# Mutating an antibody Fv against a Flavobacterium ribosomal protein

The target is the sigma 54 modulation/S30EA-like ribosomal protein from Flavobacterium.

Target sequence: MQIQYNISNIGEEDQRIVERLDDLFNSNLSRFTEKITRLEVHLSDENSHKEGQNDKRCMLEARIAGVSPIAVTSQASSFDEASKIASGKLKNKLDTIFDKLKN

Starting Fv, with heavy (H:) and light (L:) chains each numbered sequentially: VH: EVQLVESGGGLVQPGGSLRLSCAASGFTFSRAEISWVRQAPGKGLEWVASIDPRDGVTDYADSVKGRFTISADTSKNTAYLQMNSLRAEDTAVYYCARLKHYYIAFDLWGQGTLVTVSS VL: DIQMTQSPSSLSASVGDRVTITCRASQDIIYFLAWYQQKPGKAPKLLIYSAKNLESGVPSRFSGSGSGTDFTLTISSLQPEDFATYYCQQNLLKPLTFGQGTKVEIK

Co-folded model of the target and the binder:
Amino acid sequence: MQIQYNISNIGEEDQRIVERLDDLFNSNLSRFTEKITRLEVHLSDENSHKEGQNDKRCMLEARIAGVSPIAVTSQASSFDEASKIASGKLKNKLDTIFDKLKN
Amino acid sequence: EVQLVESGGGLVQPGGSLRLSCAASGFTFSRAEISWVRQAPGKGLEWVASIDPRDGVTDYADSVKGRFTISADTSKNTAYLQMNSLRAEDTAVYYCARLKHYYIAFDLWGQGTLVTVSS
Amino acid sequence: DIQMTQSPSSLSASVGDRVTITCRASQDIIYFLAWYQQKPGKAPKLLIYSAKNLESGVPSRFSGSGSGTDFTLTISSLQPEDFATYYCQQNLLKPLTFGQGTKVEIK
């Protein structure tokens, strides 16, 4: 599974975020690492006017041969939390899709 | 303005070749899967081919596999369909369409270009 | 390949009628279904994505429902501009496949 990051509006102070998220996604999506050819990770800060709660967004897109792209999105107060929620959503979608494809 | 514009259609003899172009503007071309969808006169829609411009991964309908080649030039924001060994059943209006990442549907279509394969 | 079967192939209706079009997939596609409207000489237009979500700018008289293998497009009160051909399309697996279309005509 190749993981590709696209990060916008994130501070320079969190330069280790990719290392943490690599561990998160490889762990939470471990059942699918042989099927996913590419996981795209899009992180953005959605606050444009005022400080708001849950303004960190994570969108995940999984690419699997012969399957249309599978995408989820989540927002939370941190990128780590948003990414954890999004990885859970993606795992649930992939579980459902591959259970149906087996049959 | 967000749009797709097809060009390159025309009249061609069976066994001939034709190259279609799909010029994109107003969106990030490298993040969008582009497909060709065709419609024979008075008939329904048929998916033909898709390309992800980011990594060049392609897929084809069985009816065109080995004869058609989809490609993309991200420097020109343009997708192409090279059509070889054309047959009468390839006669159709050819649309290019964008697959939207989040909801996996063709949310943007060109107006189509007509390909006629006739003796 | 996943075959998509629409019913009916055509229908006649009057302005103000409730119109229902069905689409059946040959295997479980979960919610990976879209509906398109096409008028003569025009490109298709997206109406519904992910089985039930209304595309931006589409009138609220259009709605989608269903999951798994059976899906429905409903027009709650048919308007003059709704006379067109409607297509369902599965977008779970390639080859991406369309239903054969449903032509909605004025009575």
């Amino acid at each position: 599974m190749q993981i590709q990051y696209n990060i916008s509006n994130i501070g320079e102070e969190d330069q280790r975020i990719v290392e943490r998220l690599d561990d998160l996604f490889n762990s939470n999506l471990s059942r699918f690492t042989e099927k996913i050819t590419r996981l795209e990770v899009h992180l953005s800060d959605e606050n444009s006017h005022k400080e708001g709660q849950n303004d960190k967004r994570c969108m995940l897109e999984a690419r699997i041969a012969g399957v249309s792209p599978i995408a989820v999105t989540s927002q939370a107060s941190s990128f780590d939390e948003a990414s954890k929620i999004a990885s859970g959503k993606l795992k649930n979608k992939l579980d459902t899709i591959f259970d149906k494809l087996k049959n | 303005e967000v749009q797709l514009v097809e060009s390159g259609g025309g009249l061609v003899q069976p066994g001939g070749s034709l190259r279609l172009s799909c010029a994109a503007s107003g969106f990030t071309f490298s993040r969008a899967e582009i497909s060709w969808v065709r419609q024979a006169p008075g008939k329904g829609l048929e998916w033909v081919a898709s390309i992800d411009p980011r990594d060049g991964v392609t897929d084809y309908a069985d009816s065109v596999k080995g004869r058609f080649t989809i490609s993309a030039d991200t420097s020109k924001n343009t997708a192409y369909l090279q059509m070889n060994s054309l047959r009468a059943e390839d006669t159709a209006v050819y649309y290019c369409a964008r697959l939207k990442h989040y909801y996996i549907a063709f949310d943007l279509w060109g107006q189509g270009t007509l390909v006629t394969v006739s003796s | 390949d996943i075959q998509m079967t629409q019913s009916p192939s055509s229908l006649s209706a009057s302005v103000g009628d409730r119109v229902t079009i069905t689409c059946r997939a040959s295997q479980d596609i979960i919610y990976f279904l879209a509906w398109y409207q096409q008028k003569p000489g025009k490109a298709p237009k997206l109406l519904i994505y992910s089985a039930k979500n209304l595309e931006s700018g589409v009138p609220s008289r259009f709605s989608g429902s269903g999951s798994g293998t059976d899906f429905t497009l409903t027009i709650s009160s048919l308007q003059p501009e709704d006379f067109a051909t409607y297509y369902c399309q599965q977008n779970l697996l390639k080859p991406l496949t369309f239903g054969q279309g449903t032509k909605v005509e004025i009575k």

All structures and binding outcomes here are computed predictions, and none comes from an experiment.

1. What happens when L:Lys94 goes to His and L:Leu96 to Gln, both in CDR-L3? Result: The pair is predicted to weaken binding, so the starting design remains the baseline, the best design so far on which each step builds. In that design, L:Lys94 makes a backbone-to-backbone hydrogen bond with Gly66 in a target loop, and L:Leu96 grazes target Ser68. The mutant cannot be placed reliably on the target, so its contacts are unknown and neither mutation can be singled out.

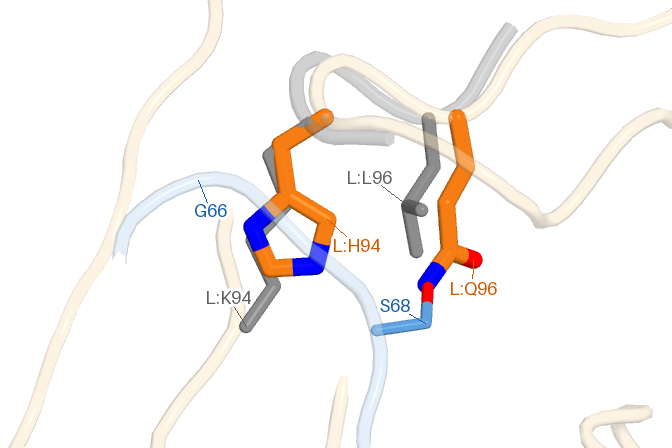
L:Lys94 to His and L:Leu96 to Gln beside target Gly66 and Ser68, with old side chains in gray, new ones in orange and target residues in blue. Dashes in these pictures mark polar contacts in a single prediction; some don't hold up in repeat predictions, and the text doesn't count them.

2. How does the design respond to H:Leu99 to Phe in CDR-H3 with L:Asn91 to Asp in CDR-L3? Result: This combination is computed to be unfavorable and is dropped. In the baseline, H:Leu99 rests against target Pro69, and L:Asn91 has a backbone hydrogen bond with target Ser68. A rigid ring or a new negative charge may be hard to fit beside this loop, but the mutant gives no dependable structure to check either idea.

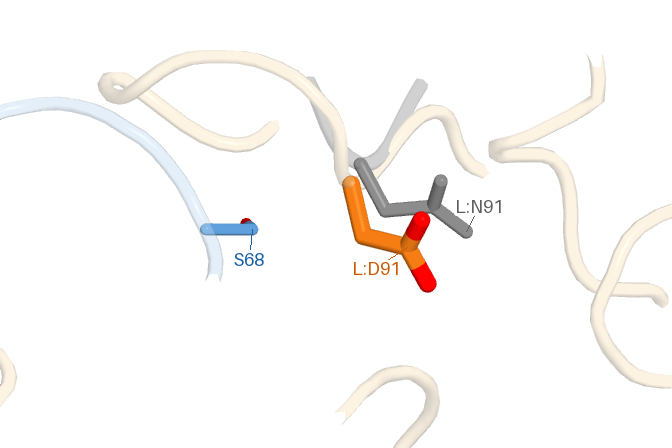
L:Asn91 to Asp, shown with target Ser68.

3. What does H:Arg54 to Ala do on its own in CDR-H2? Result: It is predicted to weaken binding, and the baseline stands. The arginine lies against Glu40 on a target strand and forms a salt bridge with it. Alanine has neither the reach nor the charge for that, and the modelled complex becomes uncertain. Since this is the only mutation, a reasonable inference is that length, positive charge or both matter here.

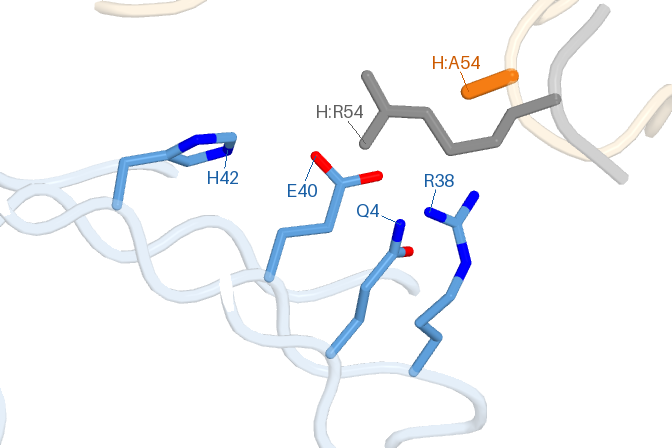
H:Arg54 to Ala, shown with target Gln4, Arg38, Glu40 and His42.

4. What follows from H:Arg54 to Gly together with L:Leu93 to Gly in CDR-L3? Result: Binding is predicted to weaken, and neither glycine is kept. The mutations remove the side chain that pairs with target Glu40 and the one that sits against the hydrophobic target residues Val67 and Leu101. Glycine can also loosen a loop. No trustworthy binding arrangement emerges, and because losing the arginine is already costly in step 3, the leucine's share is unknown.

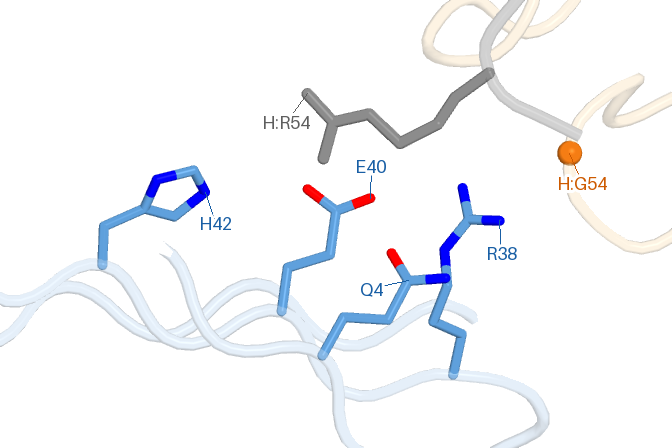
H:Arg54 to Gly, with target Gln4, Arg38, Glu40 and His42 drawn.

5. What is the effect of H:Ile104 to Thr in CDR-H3? Result: Predicted binding is essentially unchanged, so the baseline keeps isoleucine. That residue only skims target Ser68, Pro69 and Ile70, and threonine still skims Ser68 and Pro69. Both side chains branch near the backbone, and with so little contact, the smaller and more polar one probably has little to gain or lose.

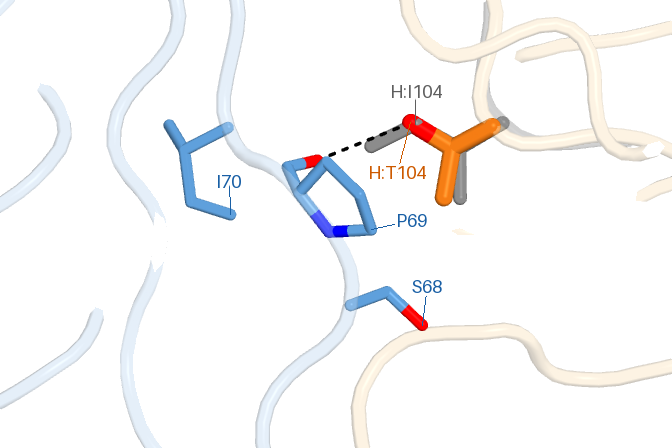
H:Ile104 to Thr beside target Ser68, Pro69 and Ile70.

6. How does H:Arg54 to Lys fare? Result: The mutation is computed to be neutral, and arginine stays. Lysine gives up the salt bridge with target Glu40, instead hydrogen bonding to target Gln4 and lying against both Gln4 and Arg38. Read with steps 3 and 4, this suggests that the position needs a long, positively charged side chain that reaches the target's strands, while the particular partner can vary.

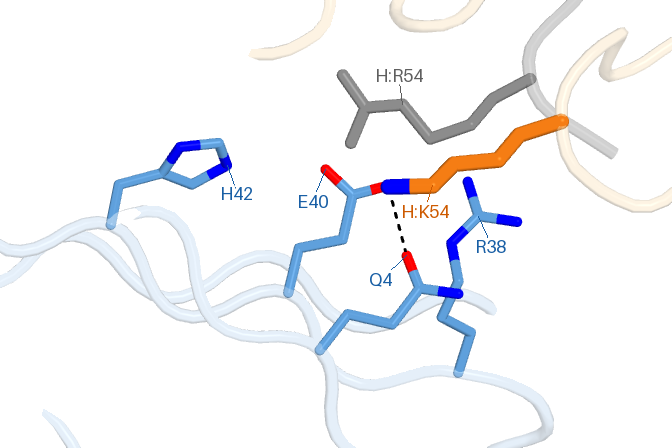
H:Arg54 to Lys among target Gln4, Arg38, Glu40 and His42.

7. What comes of H:Tyr102 to Glu in CDR-H3 with L:Leu92 to Phe in CDR-L3? Result: Together they are computed to be unfavorable, leaving the baseline as it is. H:Tyr102 normally leans on target Met59, while L:Leu92 shares a backbone hydrogen bond with target Ser68 and nestles against Ile97 on a target helix. Glutamate may be a poor partner for methionine, or phenylalanine may crowd the space between loop and helix. The mutant's placement is too uncertain to decide.

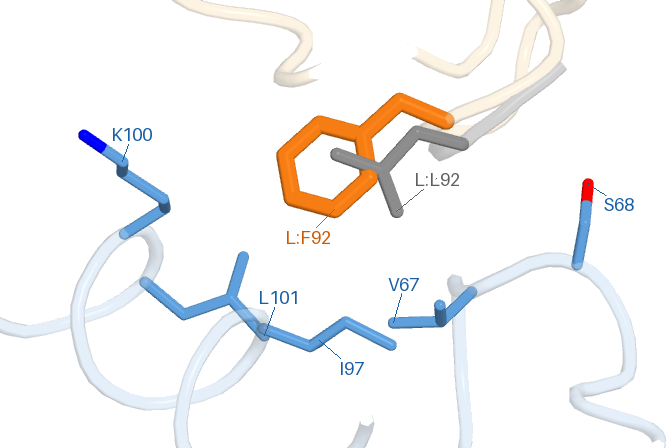
L:Leu92 to Phe, shown with target Val67, Ser68, Ile97, Lys100 and Leu101.

8. What happens with H:Ile104 to Met plus L:Gln27 to Glu in CDR-L1? Result: The two are predicted to weaken binding and are set aside. Both original residues are marginal to the interface, with H:Ile104 lightly touching target Ser68 through Ile70 and L:Gln27 just reaching target Leu101. These faint contacts do not explain the loss, and the mutant has no reliable modelled complex.

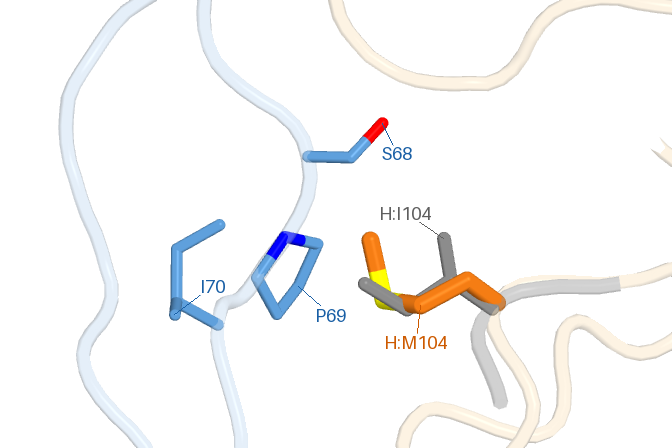
H:Ile104 to Met beside target Ser68, Pro69 and Ile70.

9. How do H:Tyr102 to Pro and L:Lys94 to Asp affect the design? Result: This step is computed to be unfavorable, and the baseline is retained. The mutations replace the ring that meets target Met59 and reverse the charge of the residue whose backbone bonds to target Gly66. Proline also restricts the backbone and could reshape CDR-H3. Either mutation might be responsible, and the new contacts cannot be read with confidence.

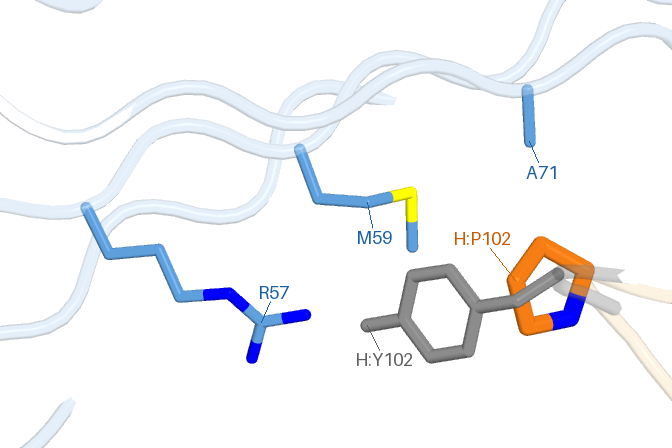
H:Tyr102 to Pro, shown with target Arg57, Met59 and Ala71.

10. What does H:Tyr102 to Leu do by itself? Result: It is predicted to strengthen binding and becomes the new baseline. Where tyrosine leans on target Met59, leucine settles against Ala71 and Val72 on a target strand. Elsewhere, H:Asp55 gains a salt bridge with target Arg63. The improvement belongs to this mutation alone, probably because a compact, branched hydrophobic side chain fits the nonpolar patch better than a long aromatic one.

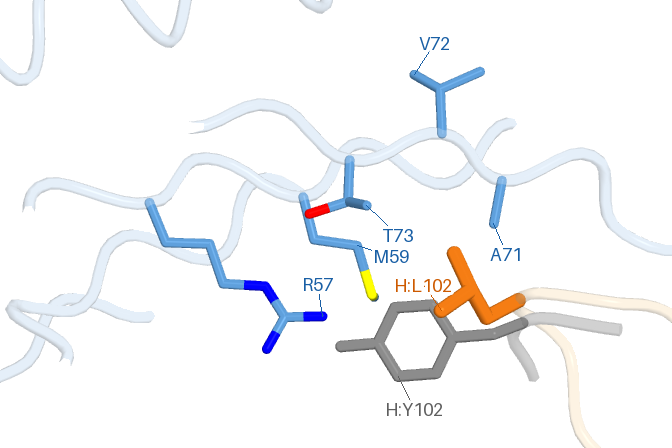
H:Tyr102 to Leu, shown with target Arg57, Met59, Ala71, Val72 and Thr73.

11. What is the effect of L:Leu96 to Ser? Result: The mutation is computed to be favorable and is carried forward. Leucine only grazes target Ser68, and serine has no persistent target contact, so the benefit appears indirect. H:Glu33 gains a salt bridge with target Arg63, while H:Asp52 lies against Arg63 and regains its starting salt bridge with target Arg38. In exchange, H:Asp55 loses its bridge to Arg63 and L:Leu93 comes away from target Val67. A smaller residue may let the antibody seat itself differently against the two arginines.

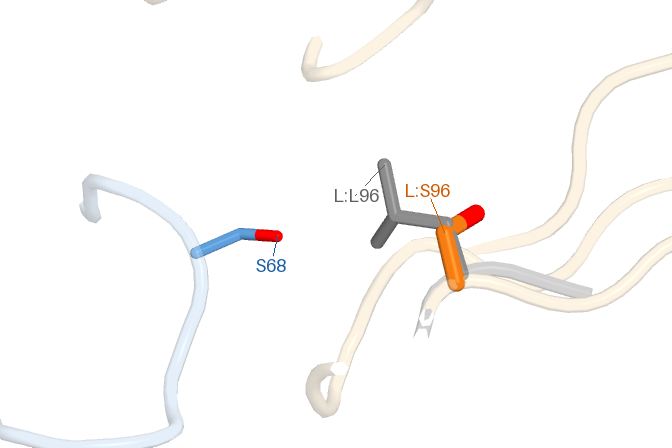
L:Leu96 to Ser, with target Ser68 drawn.

12. What follows from H:Glu33 to Asp in CDR-H1 with H:Leu99 to Tyr? Result: Predicted binding stays about level, and the baseline does not change. The shorter aspartate preserves the salt bridge with target Arg63. Tyrosine keeps leucine's contact with target Pro69 and adds a hydrogen bond to its backbone, while L:Lys94 gains contact with target Val67. Added contacts thus do not guarantee a better prediction, and they do not reveal whether the mutations are each neutral or cancel out.

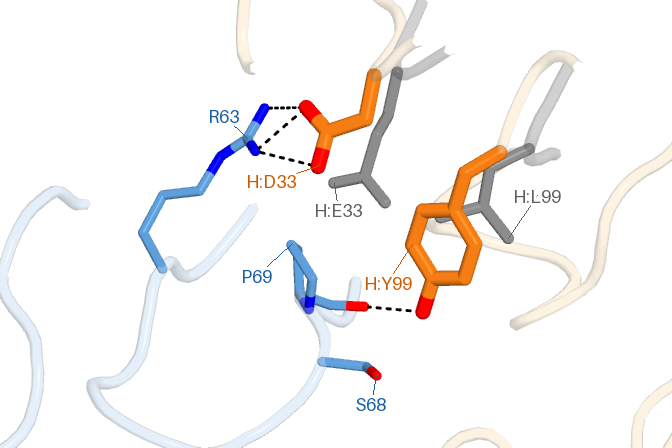
H:Glu33 to Asp and H:Leu99 to Tyr beside target Arg63, Ser68 and Pro69.

13. How does H:Glu33 to Asp fare alongside L:Tyr31 to Glu in CDR-L1? Result: This pairing is predicted to strengthen binding, and both mutations enter the baseline. H:Asp33 holds the same salt bridge with target Arg63, and L:Glu31, like the tyrosine before it, only brushes Lys93 on the target helix. The contacts therefore do not explain the gain. An acid near that lysine could offer electrostatic attraction, but neither mutation is tested alone.

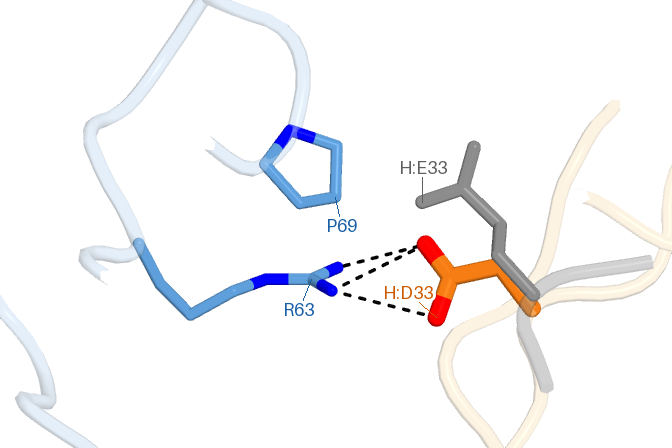
H:Glu33 to Asp, shown with target Arg63 and Pro69.

14. What happens when H:Leu99 to Tyr is combined with H:His101 to Ser, also in CDR-H3? Result: The combination is computed to be favorable, giving a new baseline. Tyrosine lies against target Ser68 as well as Pro69 and hydrogen bonds to the Pro69 backbone. Serine retains histidine's hydrogen bond and close contact with target Glu61, meets target Pro69 and Ile70, and forms a backbone-to-backbone hydrogen bond with target Ala71. Meanwhile H:Leu102 picks up target Met59, and L:Phe32 loses target Ile70. The small serine plausibly lets CDR-H3 approach the strand more closely. The level outcome with tyrosine in step 12 fits that reading, though it does not isolate serine's effect.

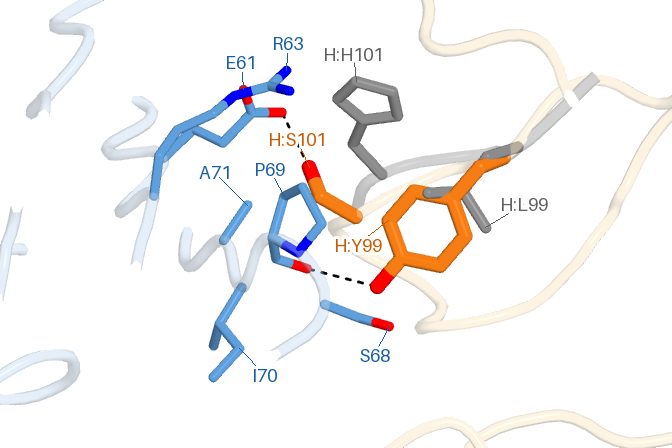
H:His101 to Ser and H:Leu99 to Tyr among target Glu61, Arg63, Ser68, Pro69, Ile70 and Ala71.

15. What comes of H:Ile104 to Thr with L:Phe32 to Tyr in CDR-L1? Result: Binding is predicted to strengthen, and both are kept. In this baseline H:Ile104 has no lasting target contact, whereas threonine lightly touches target Pro69 and Ile70. L:Phe32 rests on target Lys93 and Ile97, but tyrosine keeps only Ile97, and neighboring L:Glu31 now forms a salt bridge with Lys93. That charge pair may account for the gain. Threonine alone is neutral in step 5, but on a different baseline, so the credit cannot go securely to tyrosine.

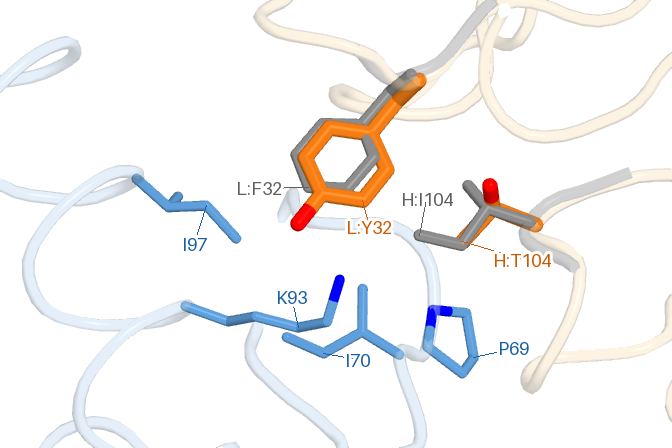
L:Phe32 to Tyr and H:Ile104 to Thr, shown with target Pro69, Ile70, Lys93 and Ile97.

The design from step 15 is the best overall and is predicted to bind far more strongly than the starting Fv. It carries H:Glu33 to Asp, H:Leu99 to Tyr, H:His101 to Ser, H:Tyr102 to Leu, H:Ile104 to Thr, L:Tyr31 to Glu, L:Phe32 to Tyr and L:Leu96 to Ser.

Final sequence: VH: EVQLVESGGGLVQPGGSLRLSCAASGFTFSRADISWVRQAPGKGLEWVASIDPRDGVTDYADSVKGRFTISADTSKNTAYLQMNSLRAEDTAVYYCARYKSLYTAFDLWGQGTLVTVSS VL: DIQMTQSPSSLSASVGDRVTITCRASQDIIEYLAWYQQKPGKAPKLLIYSAKNLESGVPSRFSGSGSGTDFTLTISSLQPEDFATYYCQQNLLKPSTFGQGTKVEIK

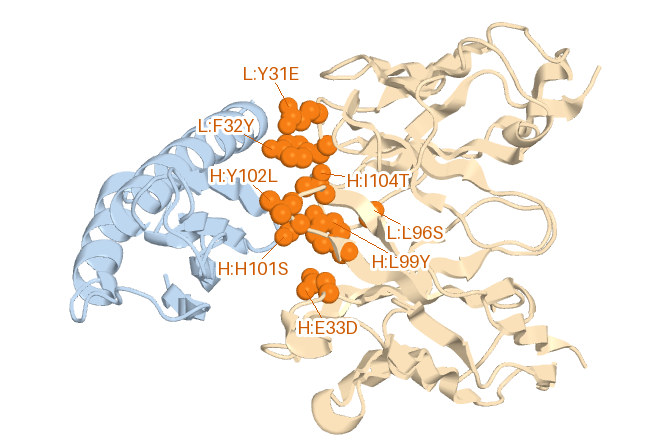
The whole final complex, with the target in pale blue, the binder in pale orange and the side chains that differ from the start as orange spheres.

Against the charged part of the target's strands, the predictions favor acids at H:33, H:52 and H:55 to engage target Arg38 and Arg63, with a long basic residue at H:54 reaching toward target Gln4 or Glu40. In CDR-H3, they favor leucine at H:102 against target Met59 and Ala71 through Thr73. They also favor tyrosine at H:99 together with a small polar serine at H:101, which between them hydrogen bond to target Glu61 and the backbone of Pro69 and Ala71.

Along the target helix, the favored design sets L:Ile30, L:Tyr32, L:Leu92 and L:Leu93 against the hydrophobic surface around target Ile97 and Leu101. Acids flank them, with L:Asp28 pairing with target Lys100 and L:Glu31 with target Lys93. The backbones of L:Leu92 and L:Lys94 hold the target loop at Ser68 and Gly66, and a small serine is preferred to leucine at L:96.

The clearest thing to avoid, by these predictions, is cutting the H:54 side chain short. Glutamate or proline at H:102, phenylalanine at H:99 or L:92, methionine at H:104, aspartate at L:91, glycine at L:93 and replacements of L:Lys94 also merit caution, although each is computed to be unfavorable only as part of a pair.